A phenylalanine sits on a loop of this target, just after a proline, in a stretch of surface otherwise rich in charged side chains. The protein is an excisionase-family DNA binding domain-containing protein from Mycobacteriaceae, and its designed partner is a 93-residue minibinder with two helices.

Target sequence: MSVLTEHTVLPPTGEAPDSRDLASALASDRKFHLVDESGHTFPLTAELQTVLAQALTALSAGQAVTLESLDTLLSTQEAANLLGISRPTLVKLLESGEIPFTKPGRHRRVQLQHLLDYQRLQREHRGEELATMTAEAADDDAYRAINGFTRTR

Starting binder: SEELERLIRRLEEQLAEIEERMERLYQQMERLYNRYFREARRASPEDFREIKRRYRREQRRYMRQVFYLEDLADQVEEQLKEAKREYEEEQSQ

Structure prediction before any mutation:
Amino acid sequence: MSVLTEHTVLPPTGEAPDSRDLASALASDRKFHLVDESGHTFPLTAELQTVLAQALTALSAGQAVTLESLDTLLSTQEAANLLGISRPTLVKLLESGEIPFTKPGRHRRVQLQHLLDYQRLQREHRGEELATMTAEAADDDAYRAINGFTRTR
Amino acid sequence: SEELERLIRRLEEQLAEIEERMERLYQQMERLYNRYFREARRASPEDFREIKRRYRREQRRYMRQVFYLEDLADQVEEQLKEAKREYEEEQSQ
């Protein structure tokens, strides 16, 4: 089971009428409190209210929601799945430095933040990224940057 | 057999030290990447290529050090496996 799957909330299968109203209220400037079964109240911070509003809006639209810390460490397979690429292609991106990684316990791990950063740079610099990768790939052939990873564990 | 136990402990300590050095390198590489990311986001298309080229040179220097330490760790791990195998043979006599 991947870390991302463990934190995924699926949208309800039926109509959930109060969720749309609640999503709209949470997206407003109104202040909210949580009340427990004993009647204790806890203020809802603006940051938490924003998270709840975004999540509820997505769920009300029939979308699944995954809530993860940006510090979450992913395996190379999980990272590849998130980017929609093959694992060997992901490994090439790691070895070329396009995406930072660490290697606790001799297995590569990638922070979710850095995958999202990579996607952002790709969108902002699409033409320049491709030209740079091609030039660096030709320069790095002797070092493995584009030939994939042949090292065992 | 006390000699083998001491060898095993020393090899385990060496491996731990190598792994700690690699962790420090990965932290330095992450800081390098974060500086690059900040610069790259603000860069014109013309400046982006030079910013990335500079980043890649520094990143490759860190990667060479990581590669050296990984090779050293592999050697220590192999010695550790052999020492543990010999220790287990002594215990079964």
């Amino acid at each position: 089971m991947s870390v991302l799957t463990e934190h995924t909330v699926l949208p309800p299968t039926g109509e959930a009428p109060d969720s749309r109203d609640l999503a709209s209220a949470l997206a407003s400037d109104r202040k909210f409190h949580l009340v427990d079964e004993s009647g204790h109240t806890f203020p809802l911070t603006a940051e938490l209210q924003t998270v709840l509003a975004q999540a509820l809006t997505a769920l009300s639209a029939g979308q699944a929601v995954t809530l993860e810390s940006l510090d979450t460490l992913l395996s190379t397979q999980e990272a590849a799945n998130l980017l929609g690429i093959s694992r060997p292609t992901l490994v090439k991106l790691l070895e070329s430095g396009e995406i930072p990684f660490t290697k606790p316990g001799r297995h590569r791990r990638v922070q979710l933040q850095h995958l999202l950063d990579y996607q952002r740079l790709q969108r902002e610099h699409r033409g320049e990224e491709l030209a740079t990768m091609t030039a660096e790939a030709a320069d790095d052939d002797a070092y493995r940057a584009i030939n994939g990873f042949t090292r065992t564990r | 057999s006390e000699e083998l136990e001491r060898l095993i402990r020393r090899l385990e300590e060496q491996l731990a030290e190598i792994e700690e050095r690699m962790e420090r390198l990965y932290q330095q590489m992450e800081r390098l990447y974060n500086r690059y990311f900040r610069e790259a986001r603000r860069a014109s298309p013309e400046d982006f290529r030079e910013i990335k080229r500079r980043y890649r040179r520094e990143q490759r220097r860190y990667m060479r050090q990581v590669f050296y330490l990984e090779d050293l760790a592999d050697q220590v791990e192999e010695q550790l496996k052999e020492a543990k195998r010999e220790y287990e043979e002594e215990q079964s006599q």

Every structure and binding outcome here is computed from modeled complexes, not measured.

That phenylalanine is the target's F101. The binder's first helix runs past it and along the target helix carrying H114 and L121. The second crosses the target's G97 loop and offers acidic side chains to target K103 and R106. Each step edits the baseline, meaning the best design so far.

## Step 1: Position 37

We try F to V at position 37, and predicted binding rises. On the binder's first helix, F37 rests against target D117 and L121, while the smaller valine keeps only D117. Binder Y33 gains hydrogen bonds to the backbone of target H114 and Y118, and binder R49 meets target E128. Removing bulk may let the helix settle more snugly. V37 joins the baseline.

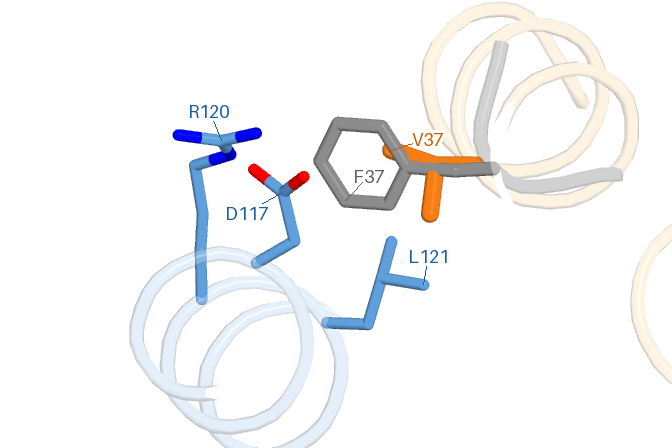
F to V at position 37, with the old side chain gray, the new one orange, and target D117, R120 and L121 blue. In every panel, a dashed line is a polar contact in that particular model; a bond that most other predictions lack is treated as absent in the text.

## Step 2: Position 77

The E to D edit at position 77 is neutral for predicted binding. Aspartate keeps the negative charge on this second-helix position but is a carbon shorter. It still touches target R106, without the salt bridge, and binder F48 and R49 lose contact with target E128. The baseline keeps E77.

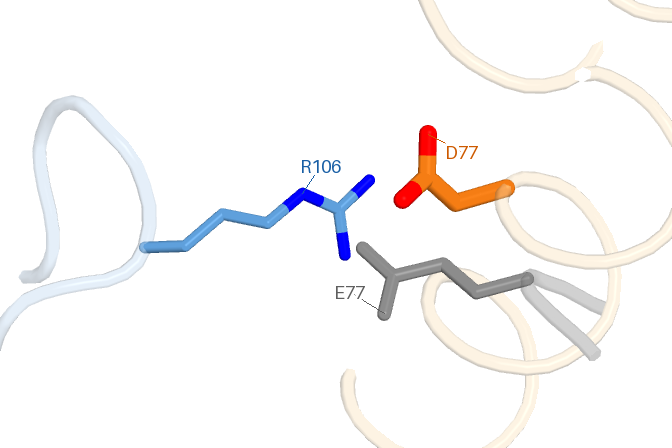
E to D at position 77, beside target R106.

## Step 3: Position 68

The computed effect of Y to Q at position 68 is neutral. This second-helix tyrosine only grazes target F149, and glutamine finds no lasting partner, so the ring seems to contribute little. The baseline is unchanged.

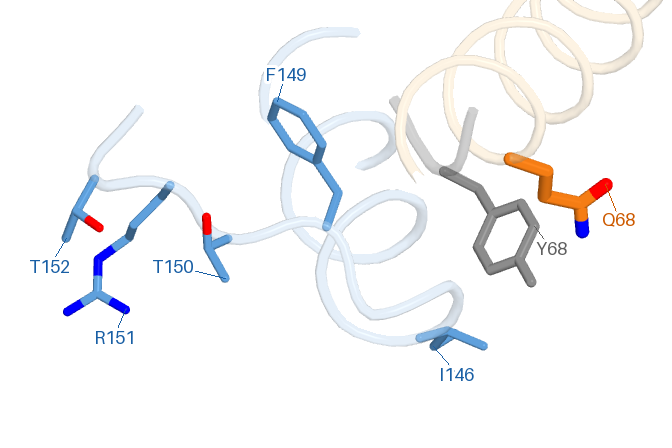
Y to Q at position 68, with target I146, F149 and R151.

## Step 4: Positions 30, 45 and 56

With E to F at position 30, P to G at position 45 and R to L at position 56, the complex is predicted to be tighter than the baseline's.

On the first helix, binder E30 touches only target H114, whereas phenylalanine also spreads across P100, F101 and T102. In the binder's connecting loop, glycine replaces a glancing contact with a backbone hydrogen bond to target E128. On the second helix, leucine gives up arginine's hydrogen bonds to target S96 and salt bridges to E98 and E136, and lies against G97 and E98. Binder N34 also gains a hydrogen bond to target H114, and binder R60 to the backbone of target S96.

Covering the partly nonpolar patch with a ring is a plausible gain, as is a more flexible loop, but the contributions cannot be separated. All three edits enter the baseline.

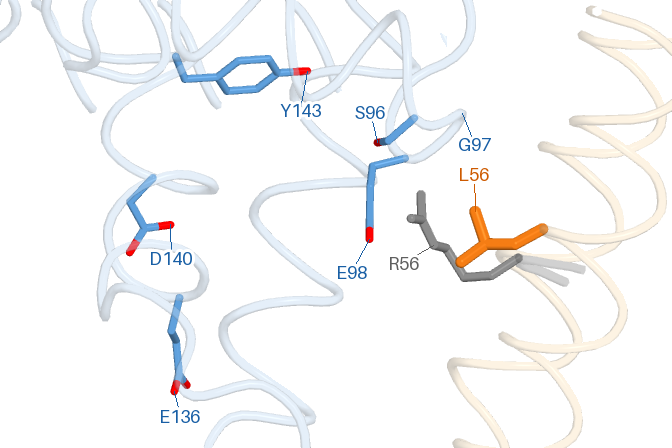
R to L at position 56, with target S96, G97, E98 and E136.

## Step 5: Positions 26, 55 and 70

This variant carries Y to H at position 26, Y to N at position 55 and E to Y at position 70, and its predicted affinity falls below the baseline's. Binder H26 hydrogen-bonds to the backbone of target F101 but lets go of K103. Binder N55 loses tyrosine's hydrogen bond to the backbone of target G97, and binder Y70 touches target K103 without a salt bridge. Shorter reach at 26 and 55 may be the cost. None is kept.

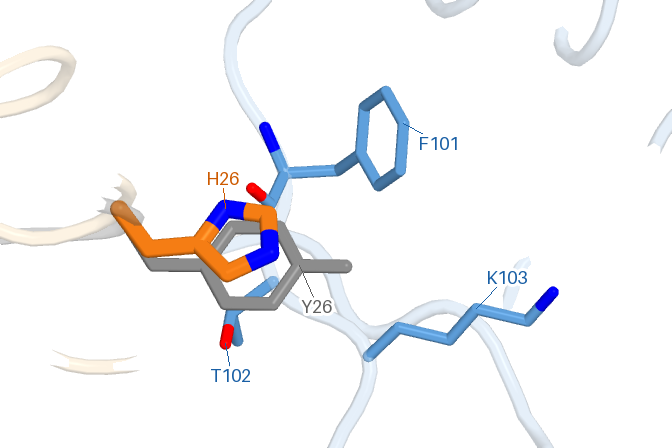
Y to H at position 26 near target F101, T102 and K103, with the old binder laid onto the new pose.

## Step 6: Positions 29, 33 and 48

We try M to Q at position 29, Y to F at position 33 and F to Y at position 48, and modeled binding holds steady. Position 29 hardly engages the target either way. Binder F33 loses the backbone hydrogen bonds but keeps its ring against target P100 and H114, while binder Y48 adds a hydrogen bond to target E129. The ring at 33 may matter more than its hydroxyl, or the effects may cancel. The baseline stands.

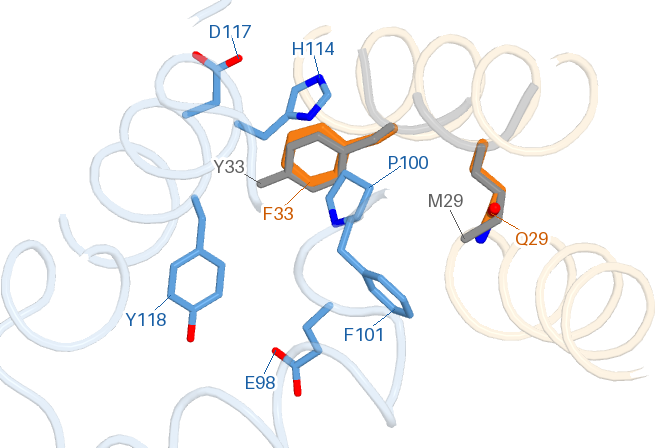
Y to F at position 33 and M to Q at position 29, with target P100, F101, H114 and Y118.

## Step 7: Positions 30, 41 and 77

Together, F to L at position 30, R to Q at position 41 and E to I at position 77 hurt predicted binding badly. The pose shifts, and binder L30 keeps target P100 and H114 but loses F101 and T102. Binder Q41 removes a like-charge encounter with target R120, along with a salt bridge to E124. Isoleucine cannot pair with target R106. Losses at widely separated points probably compound, and the edits are dropped.

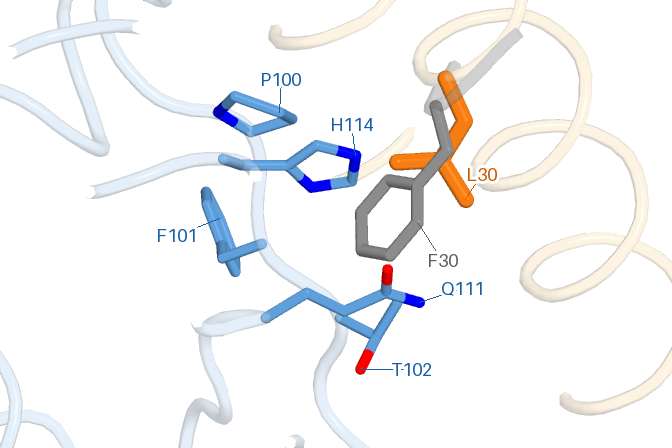
F to L at position 30, with target P100, F101, T102 and H114.

## Step 8: Position 43

The predicted effect of A to N at position 43 is neutral. Both side chains merely brush target H125 from the binder's loop, and the new amide finds no hydrogen bond across the interface. A43 stays.

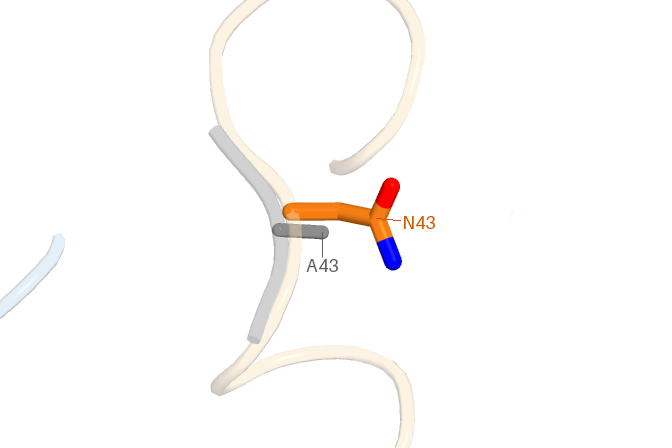
A to N at position 43, with no target residue close enough to draw.

## Step 9: Positions 23, 48 and 75

With E to N at position 23, F to Y at position 48 and Q to E at position 75, the modeled complex is about as tight as the baseline's. Binder position 23 loses a faint contact with target T102, and position 75 has no stable partner before or after. Binder Y48 again hydrogen-bonds to target E129, with no evident benefit. Nothing carries forward.

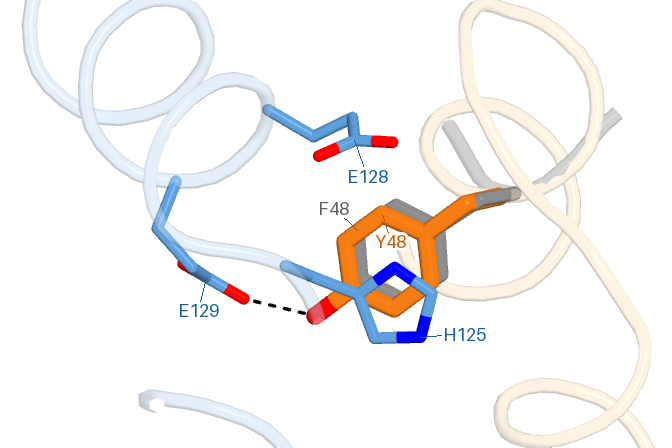
F to Y at position 48 near target H125, E128 and E129, with the old binder laid onto the new pose.

## Step 10: Position 45

The variant with G to N at position 45 roughly matches the baseline in predicted affinity. Asparagine trades the backbone hydrogen bond to target E128 for a hydrogen bond to H125, while binder R49 forms a salt bridge with target E128. The loop appears to have comparable ways of meeting this surface. G45 remains.

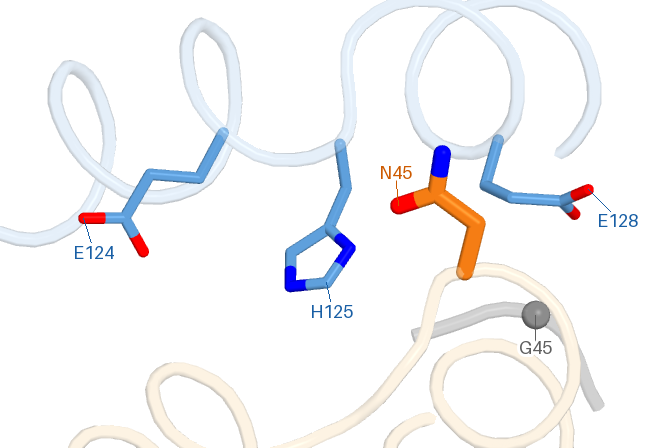
G to N at position 45 near target E124, H125 and E128, with the old binder laid onto the new pose.

## Step 11: Position 48

We try F to Y at position 48 alone, and predicted binding holds steady. Either ring lies against target H125, E128 and E129. Tyrosine's added hydrogen bond to E129 may only repay the cost of taking both groups away from water. The baseline keeps F48.

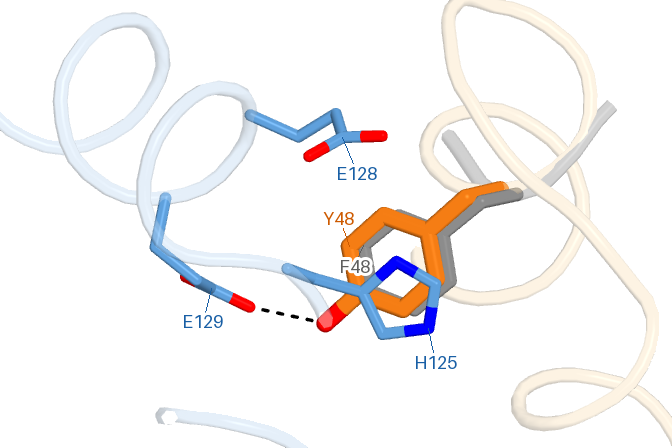
F to Y at position 48 beside target H125, E128 and E129, with the old binder overlaid on the new pose.

## Step 12: Position 70

The E to W edit at position 70 is neutral for modeled binding. Tryptophan exchanges the salt bridge with target K103 for packing against F101 and K103. Meanwhile, binder Y26 and F30 lose touch with target F101, so the large ring may simply take over surface that was already covered. E70 stays.

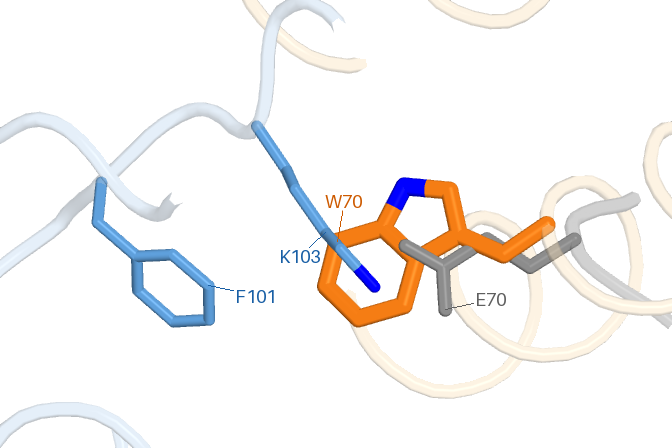
E to W at position 70, with target F101 and K103.

## Step 13: Position 49

The computed effect of R to L at position 49 is neutral. Near the start of the second helix, leucine touches target E128 more steadily than arginine does, but a nonpolar group probably gains little beside an acid. The edit is not kept.

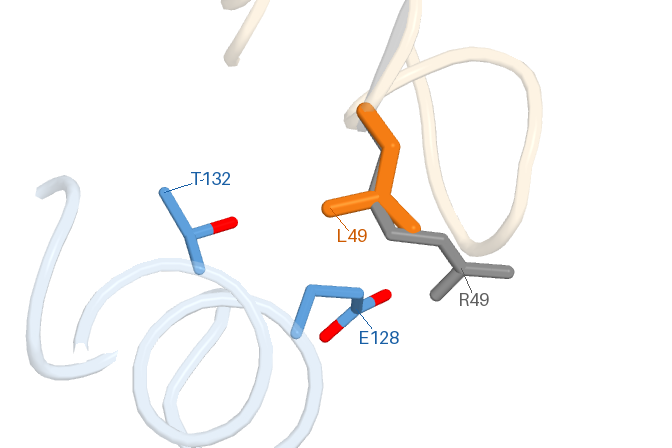
R to L at position 49 near target E128 and T132, with the old binder laid onto the new pose.

## Step 14: Positions 55, 56 and 63

With Y to Q at position 55, L to N at position 56 and M to N at position 63, the complex is predicted to be looser than the baseline's. All three original side chains engage target G97. Now binder Q55 has no stable contact, N56 keeps only target E98, and N63 moves to target F101. Glycine leaves its backbone exposed, and these amides seem to cover it less well than the larger or greasier originals. The baseline stands.

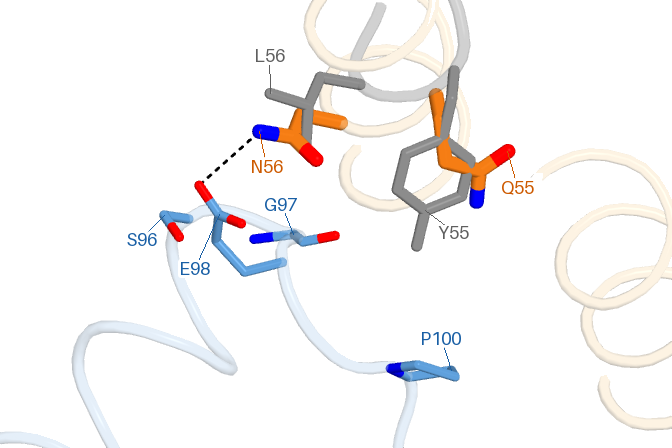
L to N at position 56 and Y to Q at position 55, with target S96, G97, E98 and P100.

## Step 15: Position 30

The variant with F to Y at position 30 has about the baseline's predicted affinity. Tyrosine holds target P100, T102 and H114 but loses F101. Either ring seems to fill the patch adequately, even without that contact. F30 is retained.

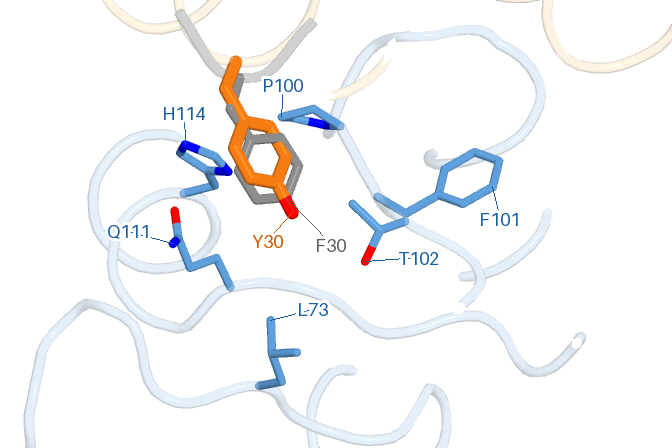
F to Y at position 30, with target P100, F101, T102 and H114.

## Step 16: Positions 26, 30 and 74

We try Y to Q at position 26, F to M at position 30 and D to L at position 74, and predicted binding drops sharply. The variant cannot be placed reliably on the target, so there are no new contacts to explain the result. It removes rings that cover the target's F101 loop and an acid that pairs with target R106, perhaps too much support to lose at once. The edits are discarded.

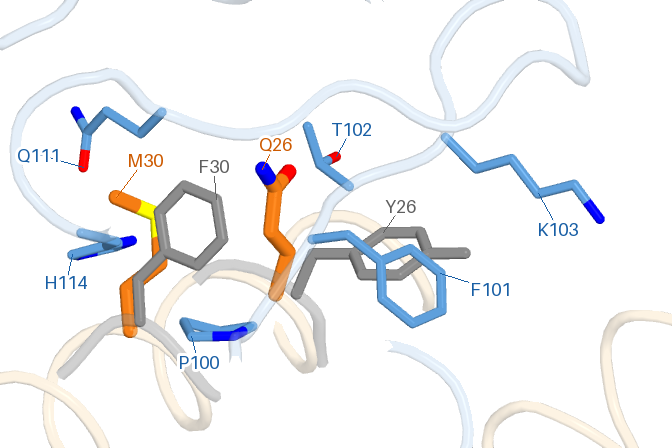
F to M at position 30 and Y to Q at position 26 near target P100, F101, K103 and H114, with the variant laid onto the earlier pose.

## Step 17: Positions 33, 40 and 77

Together, Y to I at position 33, A to E at position 40 and E to A at position 77 greatly weaken predicted binding. Again the pose is uncertain, leaving only the old contacts as clues. Binder position 33 loses its ring against target P100 and H114, and position 77 loses its charge beside target R106. Glutamate may also crowd the spot where binder A40 meets target L121. The baseline is unchanged.

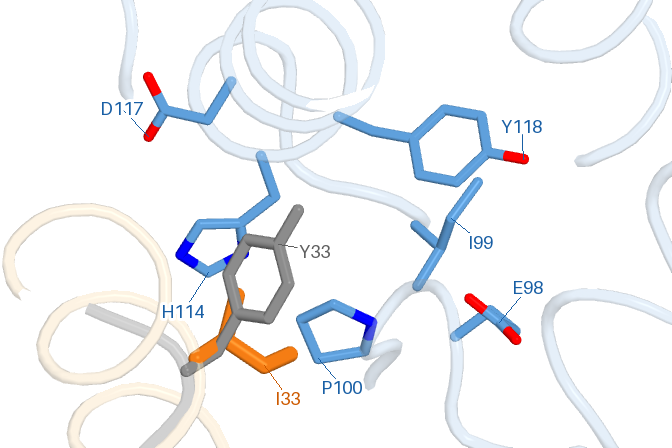
Y to I at position 33 near target P100, H114 and Y118, with the variant laid onto the earlier pose.

## Step 18: Positions 30, 43 and 77

The predicted effect of F to T at position 30, A to Q at position 43 and E to L at position 77 is strongly detrimental. Threonine reaches only target H114, abandoning the F101 loop, and leucine loses the salt bridge to target R106. Binder Q43 still just skims target H125, making the other two edits the likelier causes. None is kept.

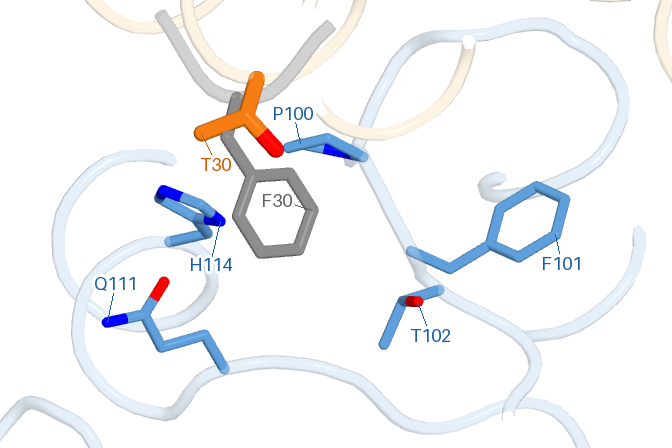
F to T at position 30, with target P100, F101, T102 and H114.

## What this target wants

The best design is the baseline from step 4, carrying F30, V37, G45 and L56. It is predicted to bind far better than the start, with a confidently modeled interface.

Final binder: SEELERLIRRLEEQLAEIEERMERLYQQMFRLYNRYVREARRASGEDFREIKRRYLREQRRYMRQVFYLEDLADQVEEQLKEAKREYEEEQSQ

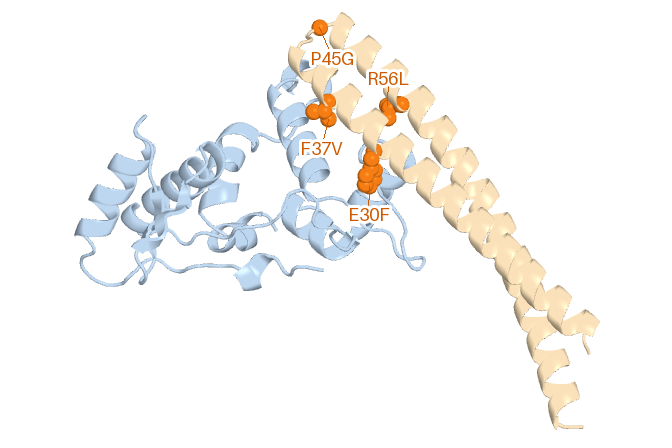
The final complex, with the target pale blue, the binder pale orange and side chains that differ from the start as orange spheres.

The predictions favor aromatic rings at binder positions 26, 30 and 33, covering the target's F101 loop and H114. Phenylalanine and tyrosine both serve at 30. Farther along, they favor valine over phenylalanine at 37, the only gain traced to a single edit. Around target G97, they favor keeping binder Y55, with its reach to the backbone, alongside nonpolar L56 and M63. Either phenylalanine or tyrosine suits position 48.

Acids at binder positions 70, 74 and 77 complement target K103 and R106. Individual salt bridges can go without a predicted penalty, but every variant with a nonpolar residue at 77 fares far worse. Each also loses a ring at 30 or 33, so keeping that acid is prudent rather than proven necessary.

Edits at the fringe, such as binder positions 43, 49 and 68, make little predicted difference. The combinations to avoid are those that strip rings from the first helix or put polar amides in place of the side chains covering target G97.